Mutating an antibody Fv against Legionella FlgN

The target was the flagellar protein FlgN from Legionella: MAKNNTWYGLNLLPIYVEIVESQLEAAHAQLEKLQAAESQIEGIDPRTLMRLNKLYSSQKMDNWVFFDQCKQWRNSNPNTEQLRLIAYVEKNAAQLDLISRQILVLIESLQQKRRQEMADTGFDWLLKTFSGKSR

The starting antibody Fv, numbered sequentially along each chain, was: VH: QVQLQQSGAELMKPGASVKISCKATGYTFTDSFMEWVKQRPGHGLEWIGEIYVKEGKTNYNEKFKGKATFTADTSSNTAYMQLSSLTSEDSAVYYCARGNVELLGAMDYWGQGTSVTVSS VL: DIKMTQSPSSMYASLGERVTITCKASQDRKDYVSWFQQKPGKSPKTLIYRTSKLADGVPSRFSGSGSGQDYSLTISSLEYEDMGIYYCLQDLYSPLTFGSGTKLEIK

Predicted structure:
């Protein structure tokens, strides 16, 4: 439950560093798995793709919260040690937004590829059925 | 291609001041710290301090307060360190290094160094 | 101030050997430790940041590890080009402090 009118103090910076690092690491790992699936015959099952699409669509919609929180922190007179953490969170949140978008594009590509493969298989079945091949 | 180009060697007299420049190319200068490091012959590395370029906020090692002053000119993408009241103890090679905000401020690229020699 | 005690101060090793250089912090560093290489006549080059993360363009034979107060840099198989002086640094909390350096020479 995000705070609409209340933002966190500078003392919570280390926690946010850990949060954004964890989310970015997970997103990188997911992108790598999806890229590997593009080169494999079997790929990833459709229910997993749908779940991932929901997850990263939600992540993309929520990424602005990192930037607004960092803006509030910058207005709280941080020292250079705190500025390192704030700048780090900002840069990692920007990467997370970028990778979330890349994941969503790749999910769409994989879903489209499956739809085409199912259509092709169905067409081949119809051709064999109506071409009169005995077996 | 990140590059930090420092000004040339300086031969100075005791009591003078010197200003060393560090010109940054290949990245967004305001999205960084500039770190300054001293190396004397036969000695290791000493951190002088840093400037957060975006806001001009500085932090000095206590040993160098009153000795070193940092500035940055965002119009020329150049950081400066001024050393005042030079003595023979200030004879050293001085480096600038980028504190990369994406690496939690770690120094990832270094200038080539500026030799300052203080003699009578 | 955080003191970084680096050891050994110098060493000789043969090509292909595994080399380990250690750095002990006077306080827990929470993994904010970097490692640098300086070859004769050159500026320092960053090898490792955040204890174990390899900097861009650094060969995979370099690795870093550690936690708390104890940190190490390892070269899995020493090459001729690895000769030089190695420094650790604690690099978040002011003042930033370097180790005294380790000179690595090839036998």
């Amino acid at each position: 439950m995000a705070k609409n009118n209340t933002w966190y103090g500078l003392n919570l910076l280390p926690i946010y560093v850990e949060i954004v690092e964890s989310q970015l690491e997970a997103a990188h790992a997911q992108l790598e798995k999806l890229q590997a699936a593009e080169s494999q015959i079997e790929g990833i099952d459709p229910r997993t793709l749908m779940r991932l699409n929901k997850l990263y669509s939600s992540q993309k919609m929520d990424n602005w919260v990192f930037f607004d929180q960092c803006k509030q922190w910058r207005n709280s007179n941080p020292n250079t040690e705190q500025l390192r953490l704030i700048a780090y969170v900002e840069k990692n949140a920007a990467q997370l937004d970028l990778i979330s978008r890349q994941i969503l594009v790749l999910i769409e590509s994989l879903q489209q590829k499956r739809r085409q493969e199912m259509a092709d298989t169905g067409f081949d079945w119809l051709l064999k059925t109506f071409s009169g091949k005995s077996r | 291609q990140v590059q930090l180009q420092q000004s040339g060697a300086e031969l100075m007299k005791p009591g003078a001041s010197v200003k060393i420049s560090c010109k940054a190319t290949g990245y967004t200068f305001t999205d960084s710290f500039m770190e300054w490091v001293k190396q004397r012959p036969g000695h290791g590395l000493e951190w002088i301090g840093e400037i957060y370029v975006k806001e001009g906020k500085t932090n000095y090692n206590e040993k160098f307060k009153g000795k070193a002053t940092f500035t940055a000119d965002t119009s020329s993408n150049t950081a400066y360190m001024q050393l005042s009241s030079l003595t023979s103890e200030d004879s050293a090679v001085y480096y600038c290094a980028r504190g990369n905000v994406e690496l939690l401020g770690a120094m990832d690229y270094w200038g080539q160094g500026t030799s300052v020699t203080v003699s009578s | 101030d955080i003191k970084m005690t680096q050891s050994p101060s110098s060493m000789y090793a043969s090509l292909g050997e595994r080399v380990t250089i250690t750095c002990k912090a006077s306080q827990d560093r929470k993994d904010y430790v970097s490692w640098f290489q300086q070859k004769p006549g050159k500026s320092p080059k960053t090898l490792i940041y955040r204890t174990s993360k390899l900097a861009d363009g650094v060969p995979s034979r370099f690795s870093g590890s550690g936690s708390g107060q104890d940190y190490s840099l390892t070269i899995s198989s020493l090459e001729y080009e690895d000769m030089g002086i190695y420094y650790c640094l604690q690099d978040l909390y002011s003042p930033l402090t370097f180790g005294s350096g380790t000179k690595l020479e090839i036998k």

All structures and outcomes here were computed, and none was confirmed by experiment.

The binder bearing phenylalanine in place of heavy-chain Ala106 was predicted to stick to the target far worse than the parent sequence, meaning the best design so far. This CDR-H3 alanine had made no consistent contact with FlgN, and the mutant could not be placed on the target with confidence. The contacts offered no explanation, and the alanine stayed.

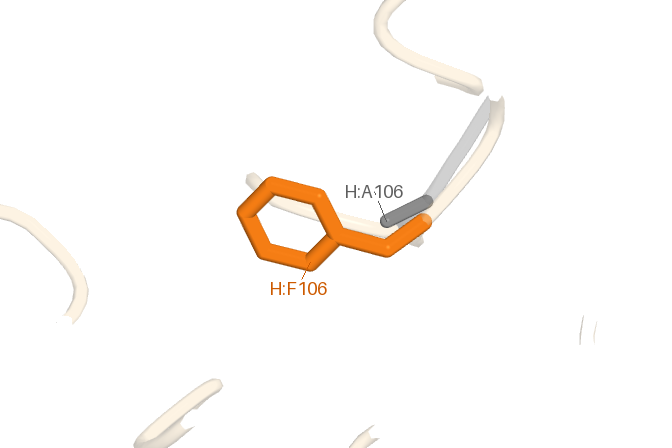
Phenylalanine in place of heavy-chain Ala106, with no target residue near enough to draw; close-ups show old side chains in gray, new ones in orange and target residues in blue. Dashes in these pictures mark polar contacts in a single prediction; a bond that most other predictions lack is treated as absent in the text.

Leucine in place of heavy-chain Val101, together with threonine in place of light-chain Asp91, was expected to lower affinity sharply. The valine, in CDR-H3, had rested against target Ala87 and Lys91, while the aspartate, in CDR-L3, only grazed target Arg84. No reliable complex emerged. The longer leucine may have fitted poorly against the helix, but either mutation could have been responsible, and both were dropped.

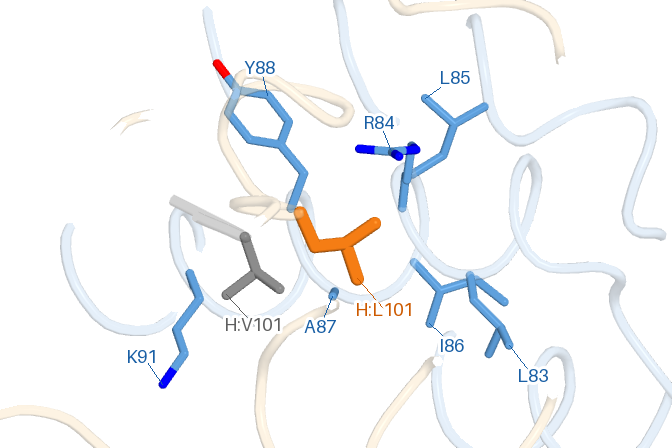
Leucine in place of heavy-chain Val101, overlaid on the parent pose near target Ala87, Tyr88 and Lys91.

With phenylalanine in place of light-chain Leu92, the target was predicted to be engaged far worse than by the parent sequence. This CDR-L3 leucine had lightly touched target Glu81, Arg84 and Leu85, and the mutant's binding position was uncertain. A rigid aromatic ring may not have suited the space that the leucine filled. Leucine was retained.

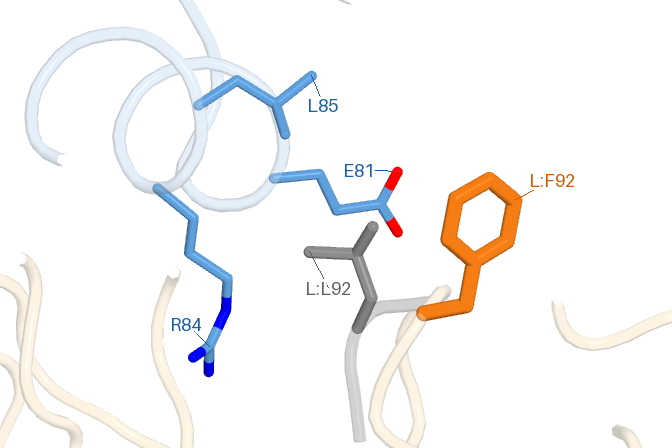
Phenylalanine in place of light-chain Leu92, overlaid on the parent pose beside target Glu81, Arg84 and Leu85.

Binding was next assessed for glutamine in place of heavy-chain Glu50 and phenylalanine in place of heavy-chain Glu102; the mutant was computed to bind much less strongly than the parent sequence. Glu50, in CDR-H2, had nestled against target Thr80, hydrogen-bonded to it and formed a salt bridge with target Arg84. Glu102, in CDR-H3, had lain against target Lys91. Removing negative charges beside these basic residues was a plausible cause, though the mutant gave no trustworthy pose and the two effects could not be separated. Neither mutation was kept.

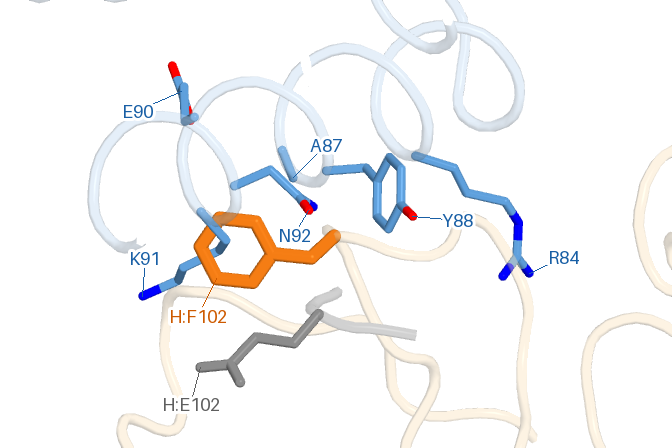
Phenylalanine in place of heavy-chain Glu102, overlaid on the parent pose near target Ala87, Tyr88 and Lys91.

The binder bearing valine in place of heavy-chain Leu104 and phenylalanine in place of light-chain Tyr93 was predicted to hold the target far worse than the parent sequence. The CDR-H3 leucine had covered a hydrophobic patch formed by target Leu85 and Tyr88, and the CDR-L3 tyrosine had brushed target Glu81. The mutant found no convincing placement and was set aside. Valine may have been too short to cover the patch, although losing the tyrosine hydroxyl could also have mattered.

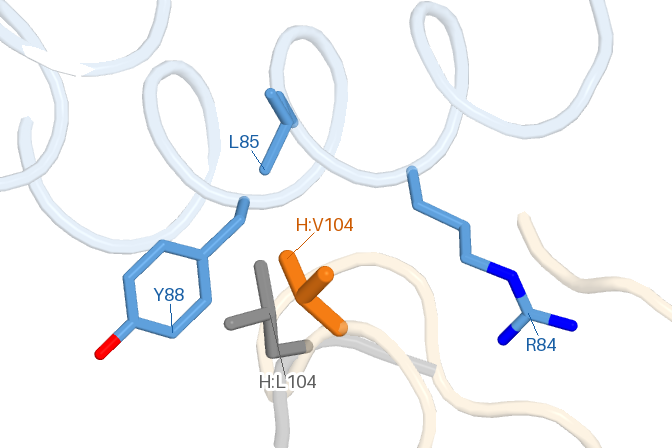
Valine in place of heavy-chain Leu104, overlaid on the parent pose beside target Arg84, Leu85 and Tyr88.

Glutamate in place of heavy-chain Asp31, with tyrosine in place of light-chain Asp91, was expected to leave affinity about intact. In CDR-H1, the glutamate lay against target Lys91 and formed a salt bridge just as the aspartate had, suggesting that the flexible lysine could accommodate either acid. The light-chain tyrosine, like its predecessor, only skimmed target Arg84. With no clear gain, the parent sequence stood.

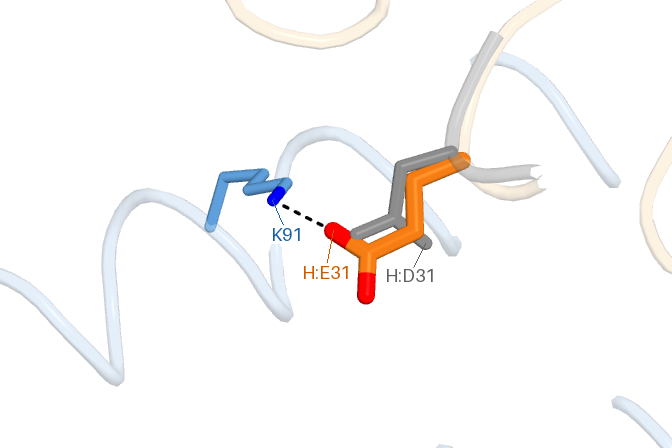
Glutamate in place of heavy-chain Asp31, beside target Lys91.

With phenylalanine in place of heavy-chain Tyr52, modelled engagement of the target was far poorer than with the parent sequence. This CDR-H2 tyrosine had hydrogen-bonded to target Arg74 and leaned on target Leu83, whereas the mutant had no dependable pose. Phenylalanine keeps the ring and lacks only the hydroxyl, so the hydrogen bond was probably important. The tyrosine stayed.

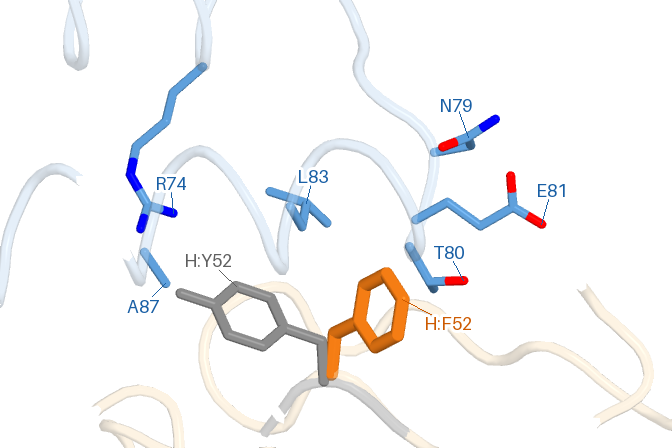
Phenylalanine in place of heavy-chain Tyr52, overlaid on the parent pose near target Arg74, Leu83 and Ala87.

The mutant with glutamate in place of light-chain Leu92 was computed to bind much less strongly than the parent sequence. An acid here might have paired with target Arg84, but the leucine's other target neighbours were the acidic Glu81 and the hydrophobic Leu85. Repulsion or the cost of burying a charge could have outweighed that pairing, though there was no credible complex in which to check. The mutation was discarded.

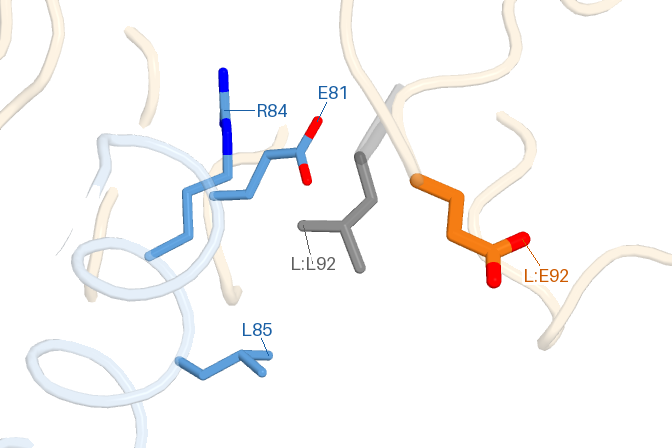
Glutamate in place of light-chain Leu92, overlaid on the parent pose beside target Glu81, Arg84 and Leu85.

The binder bearing lysine in place of light-chain Tyr93 was predicted to stick to the target better than the parent sequence. Both side chains made only glancing contact with target Glu81, so no new bond accounted for the gain. A positive charge near that glutamate may have helped, since opposite charges attract even without close contact. This mutant became the parent sequence.

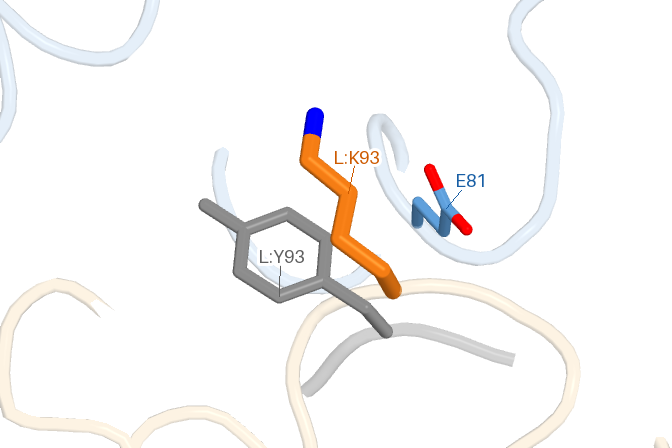
Lysine in place of light-chain Tyr93, beside target Glu81.

Glycine in place of light-chain Leu92 was expected to lower affinity greatly. In the new parent sequence, the leucine grazed target Glu81 and Arg84; glycine kept only the touch on Glu81, and heavy-chain Lys57 no longer rested on target Thr80. Aromatic, acidic and minimal replacements had now all fared badly, suggesting that leucine's size and shape supported the loop despite its slight contact with FlgN. It was again retained.

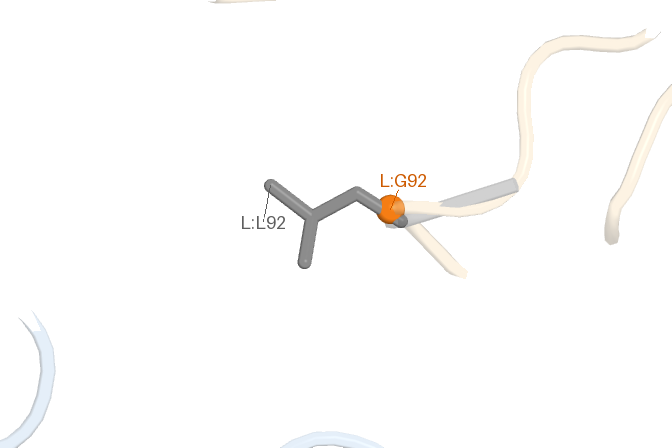
Glycine in place of light-chain Leu92, with no target residue near enough to draw.

With phenylalanine in place of heavy-chain Ala106, now alongside light-chain Lys93, the target was predicted to be engaged about as well as by the parent sequence. Where alanine had made no lasting contact, the ring settled against target Arg84, and heavy-chain Leu104 also gained contact with that arginine. The extra packing brought no clear benefit and was not carried forward. The contrast with this mutation's earlier result showed that a predicted effect can depend on the rest of the sequence.

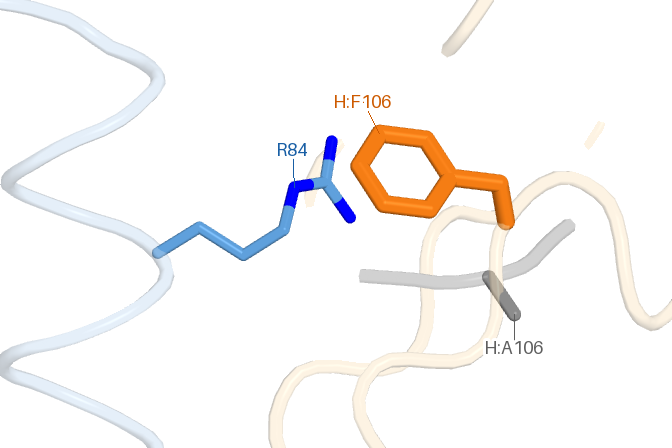
Phenylalanine in place of heavy-chain Ala106, beside target Arg84.

For proline in place of heavy-chain Gly105 combined with arginine in place of light-chain Lys93, computed binding was much weaker than for the parent sequence. The CDR-H3 glycine had just reached target Arg84, and the lysine target Glu81; the mutant could not be positioned reliably. Arginine preserved the charge, whereas proline restricts the backbone and may have distorted the loop. Neither mutation was tested alone, and neither was adopted.

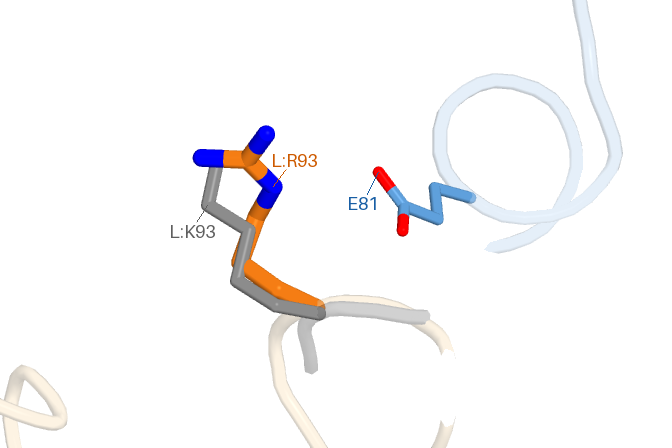
Arginine in place of light-chain Lys93, overlaid on the parent pose beside target Glu81.

The binder bearing isoleucine in place of light-chain Asp31 was predicted to hold the target better than the parent sequence. Neither residue at this CDR-L1 position made steady contact with FlgN. Elsewhere, however, light-chain Arg50 gained a hydrogen bond to target Tyr88, and light-chain Lys93 formed a salt bridge with target Glu81. The effect appeared indirect: removing the acid may have freed these basic side chains to face the target. The isoleucine joined the parent sequence.

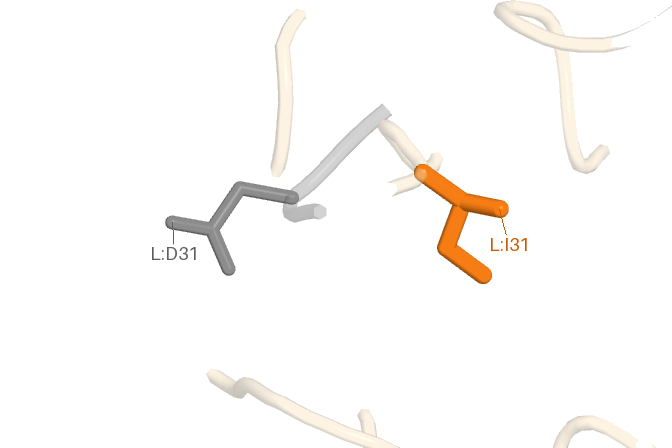
Isoleucine in place of light-chain Asp31, with the earlier binder overlaid on the mutant's pose and no target residue near enough to draw.

Tyrosine in place of heavy-chain Glu102, together with tyrosine in place of light-chain Lys93, was expected to lower affinity steeply. The heavy-chain tyrosine still lay against target Lys91, but without a complementary charge. The light-chain reversion reduced the salt bridge with target Glu81 to a faint touch. Light-chain Ser94 gained packing against that glutamate, while heavy-chain Tyr52 lost its packing against target Arg74. Either lost charge could have contributed, and the parent sequence was kept.

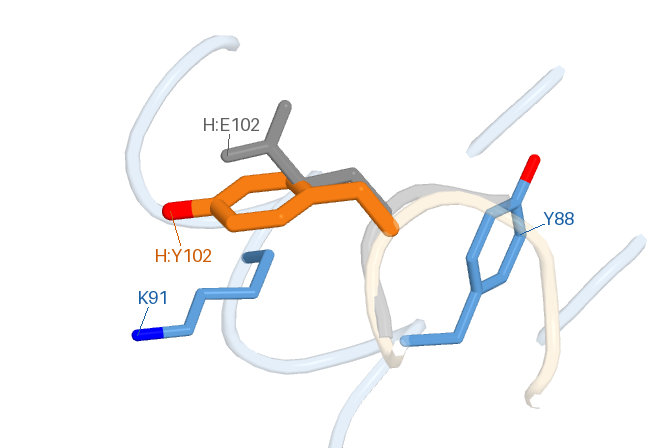
Tyrosine in place of heavy-chain Glu102, beside target Tyr88 and Lys91.

With tryptophan in place of heavy-chain Leu104, the target was predicted to be engaged far worse than by the parent sequence. The leucine had fitted against target Leu85 and Tyr88, while the mutant yielded no well-defined complex. Tryptophan is hydrophobic too, so its bulk was the likelier problem. Together with the less conclusive valine mutant, this suggested a patch suited to leucine's dimensions, and leucine remained.

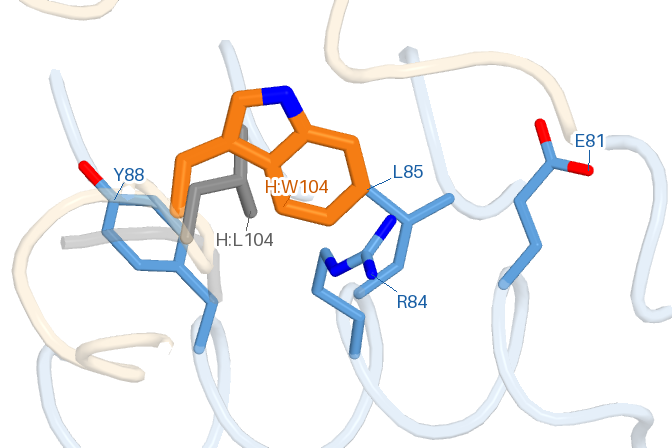
Tryptophan in place of heavy-chain Leu104, near target Glu81, Arg84, Leu85 and Tyr88.

Binding was assessed for glycine in place of heavy-chain Asn59 and histidine in place of light-chain Ser94; the mutant was computed to bind more strongly than the parent sequence. The CDR-H2 asparagine had pressed against target Thr80 and hydrogen-bonded to it, whereas glycine scarcely reached it. In CDR-L3, histidine kept the serine's backbone hydrogen bond to target Glu81 and added packing against both Thr80 and Glu81. Heavy-chain Tyr52 gained contact with target Ala87, although heavy-chain Phe33 lost its packing on target Thr80 and light-chain Lys93 lost its salt bridge. Glycine may have made room for the histidine ring, but the gain could be assigned only to the pair. Both were carried forward.

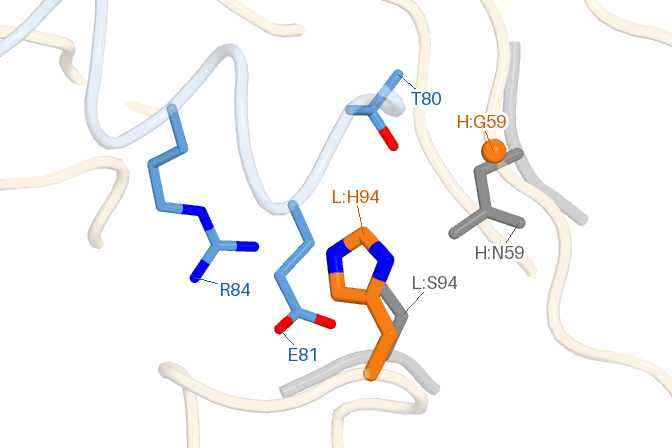
Histidine in place of light-chain Ser94 and glycine in place of heavy-chain Asn59, near target Thr80, Glu81 and Arg84.

The binder bearing serine in place of heavy-chain Phe33 was predicted to stick to the target far worse than the parent sequence. This CDR-H1 ring had lain across target Leu83 and Arg84, and without it the binding position was uncertain. A small polar serine probably could not replace that broad nonpolar surface. Phenylalanine was retained.

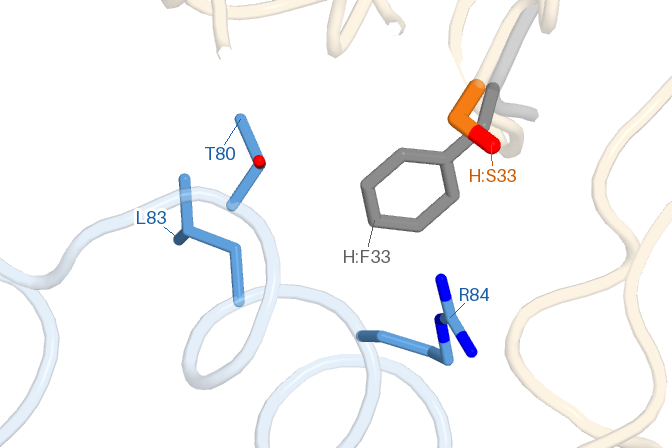
Serine in place of heavy-chain Phe33, overlaid on the parent pose near target Thr80, Leu83 and Arg84.

The best design overall carried glycine in place of heavy-chain Asn59 and three light-chain mutations: isoleucine in place of Asp31, lysine in place of Tyr93 and histidine in place of Ser94. It was predicted to bind far better than the starting Fv, with moderate confidence in its modelled interface.

Its sequence was: VH: QVQLQQSGAELMKPGASVKISCKATGYTFTDSFMEWVKQRPGHGLEWIGEIYVKEGKTGYNEKFKGKATFTADTSSNTAYMQLSSLTSEDSAVYYCARGNVELLGAMDYWGQGTSVTVSS VL: DIKMTQSPSSMYASLGERVTITCKASQDRKIYVSWFQQKPGKSPKTLIYRTSKLADGVPSRFSGSGSGQDYSLTISSLEYEDMGIYYCLQDLKHPLTFGSGTKLEIK

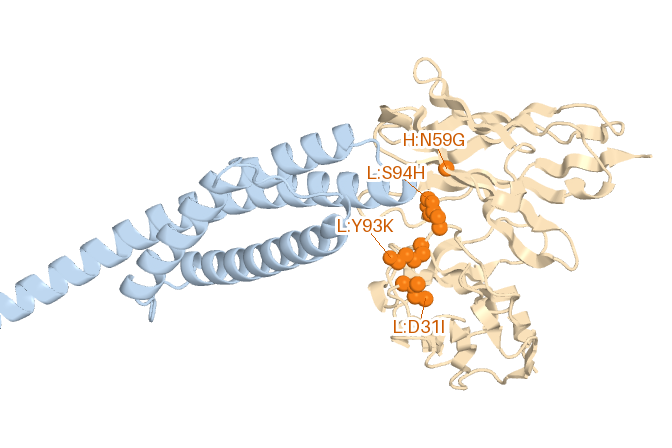
The whole final complex, with the target in pale blue, the binder in pale orange and the side chains that differ from the start as orange spheres.

The predictions favored a binder that met the basic residues of this largely helical site with acids: heavy-chain Glu50 at target Arg84, heavy-chain Glu55 at target Arg74, and heavy-chain Asp31 and Glu102 at target Lys91, with glutamate apparently also acceptable at position 31. Heavy-chain residues also supplied the nonpolar packing. The favored arrangement had Phe33 over target Leu83 and Arg84, Val101 against target Ala87, Leu104 on target Leu85 and Tyr88, and Tyr52 resting on target Leu83 with its hydroxyl available to target Arg74.

On the light-chain side, the predictions favored leucine at 92, lysine at 93 near target Glu81 and isoleucine over aspartate at 31, with Arg50 reaching target Glu21 and Tyr88. Histidine at 94, paired with heavy-chain Gly59, covered target Thr80 and Glu81. The clearest changes to avoid were shrinking heavy-chain Phe33 to serine, removing the hydroxyl of heavy-chain Tyr52, enlarging heavy-chain Leu104 to tryptophan and replacing light-chain Leu92. On the weaker evidence of paired mutations, the predictions also disfavored neutralizing heavy-chain Glu50 or Glu102, lengthening heavy-chain Val101, shortening heavy-chain Leu104 and putting proline in place of heavy-chain Gly105.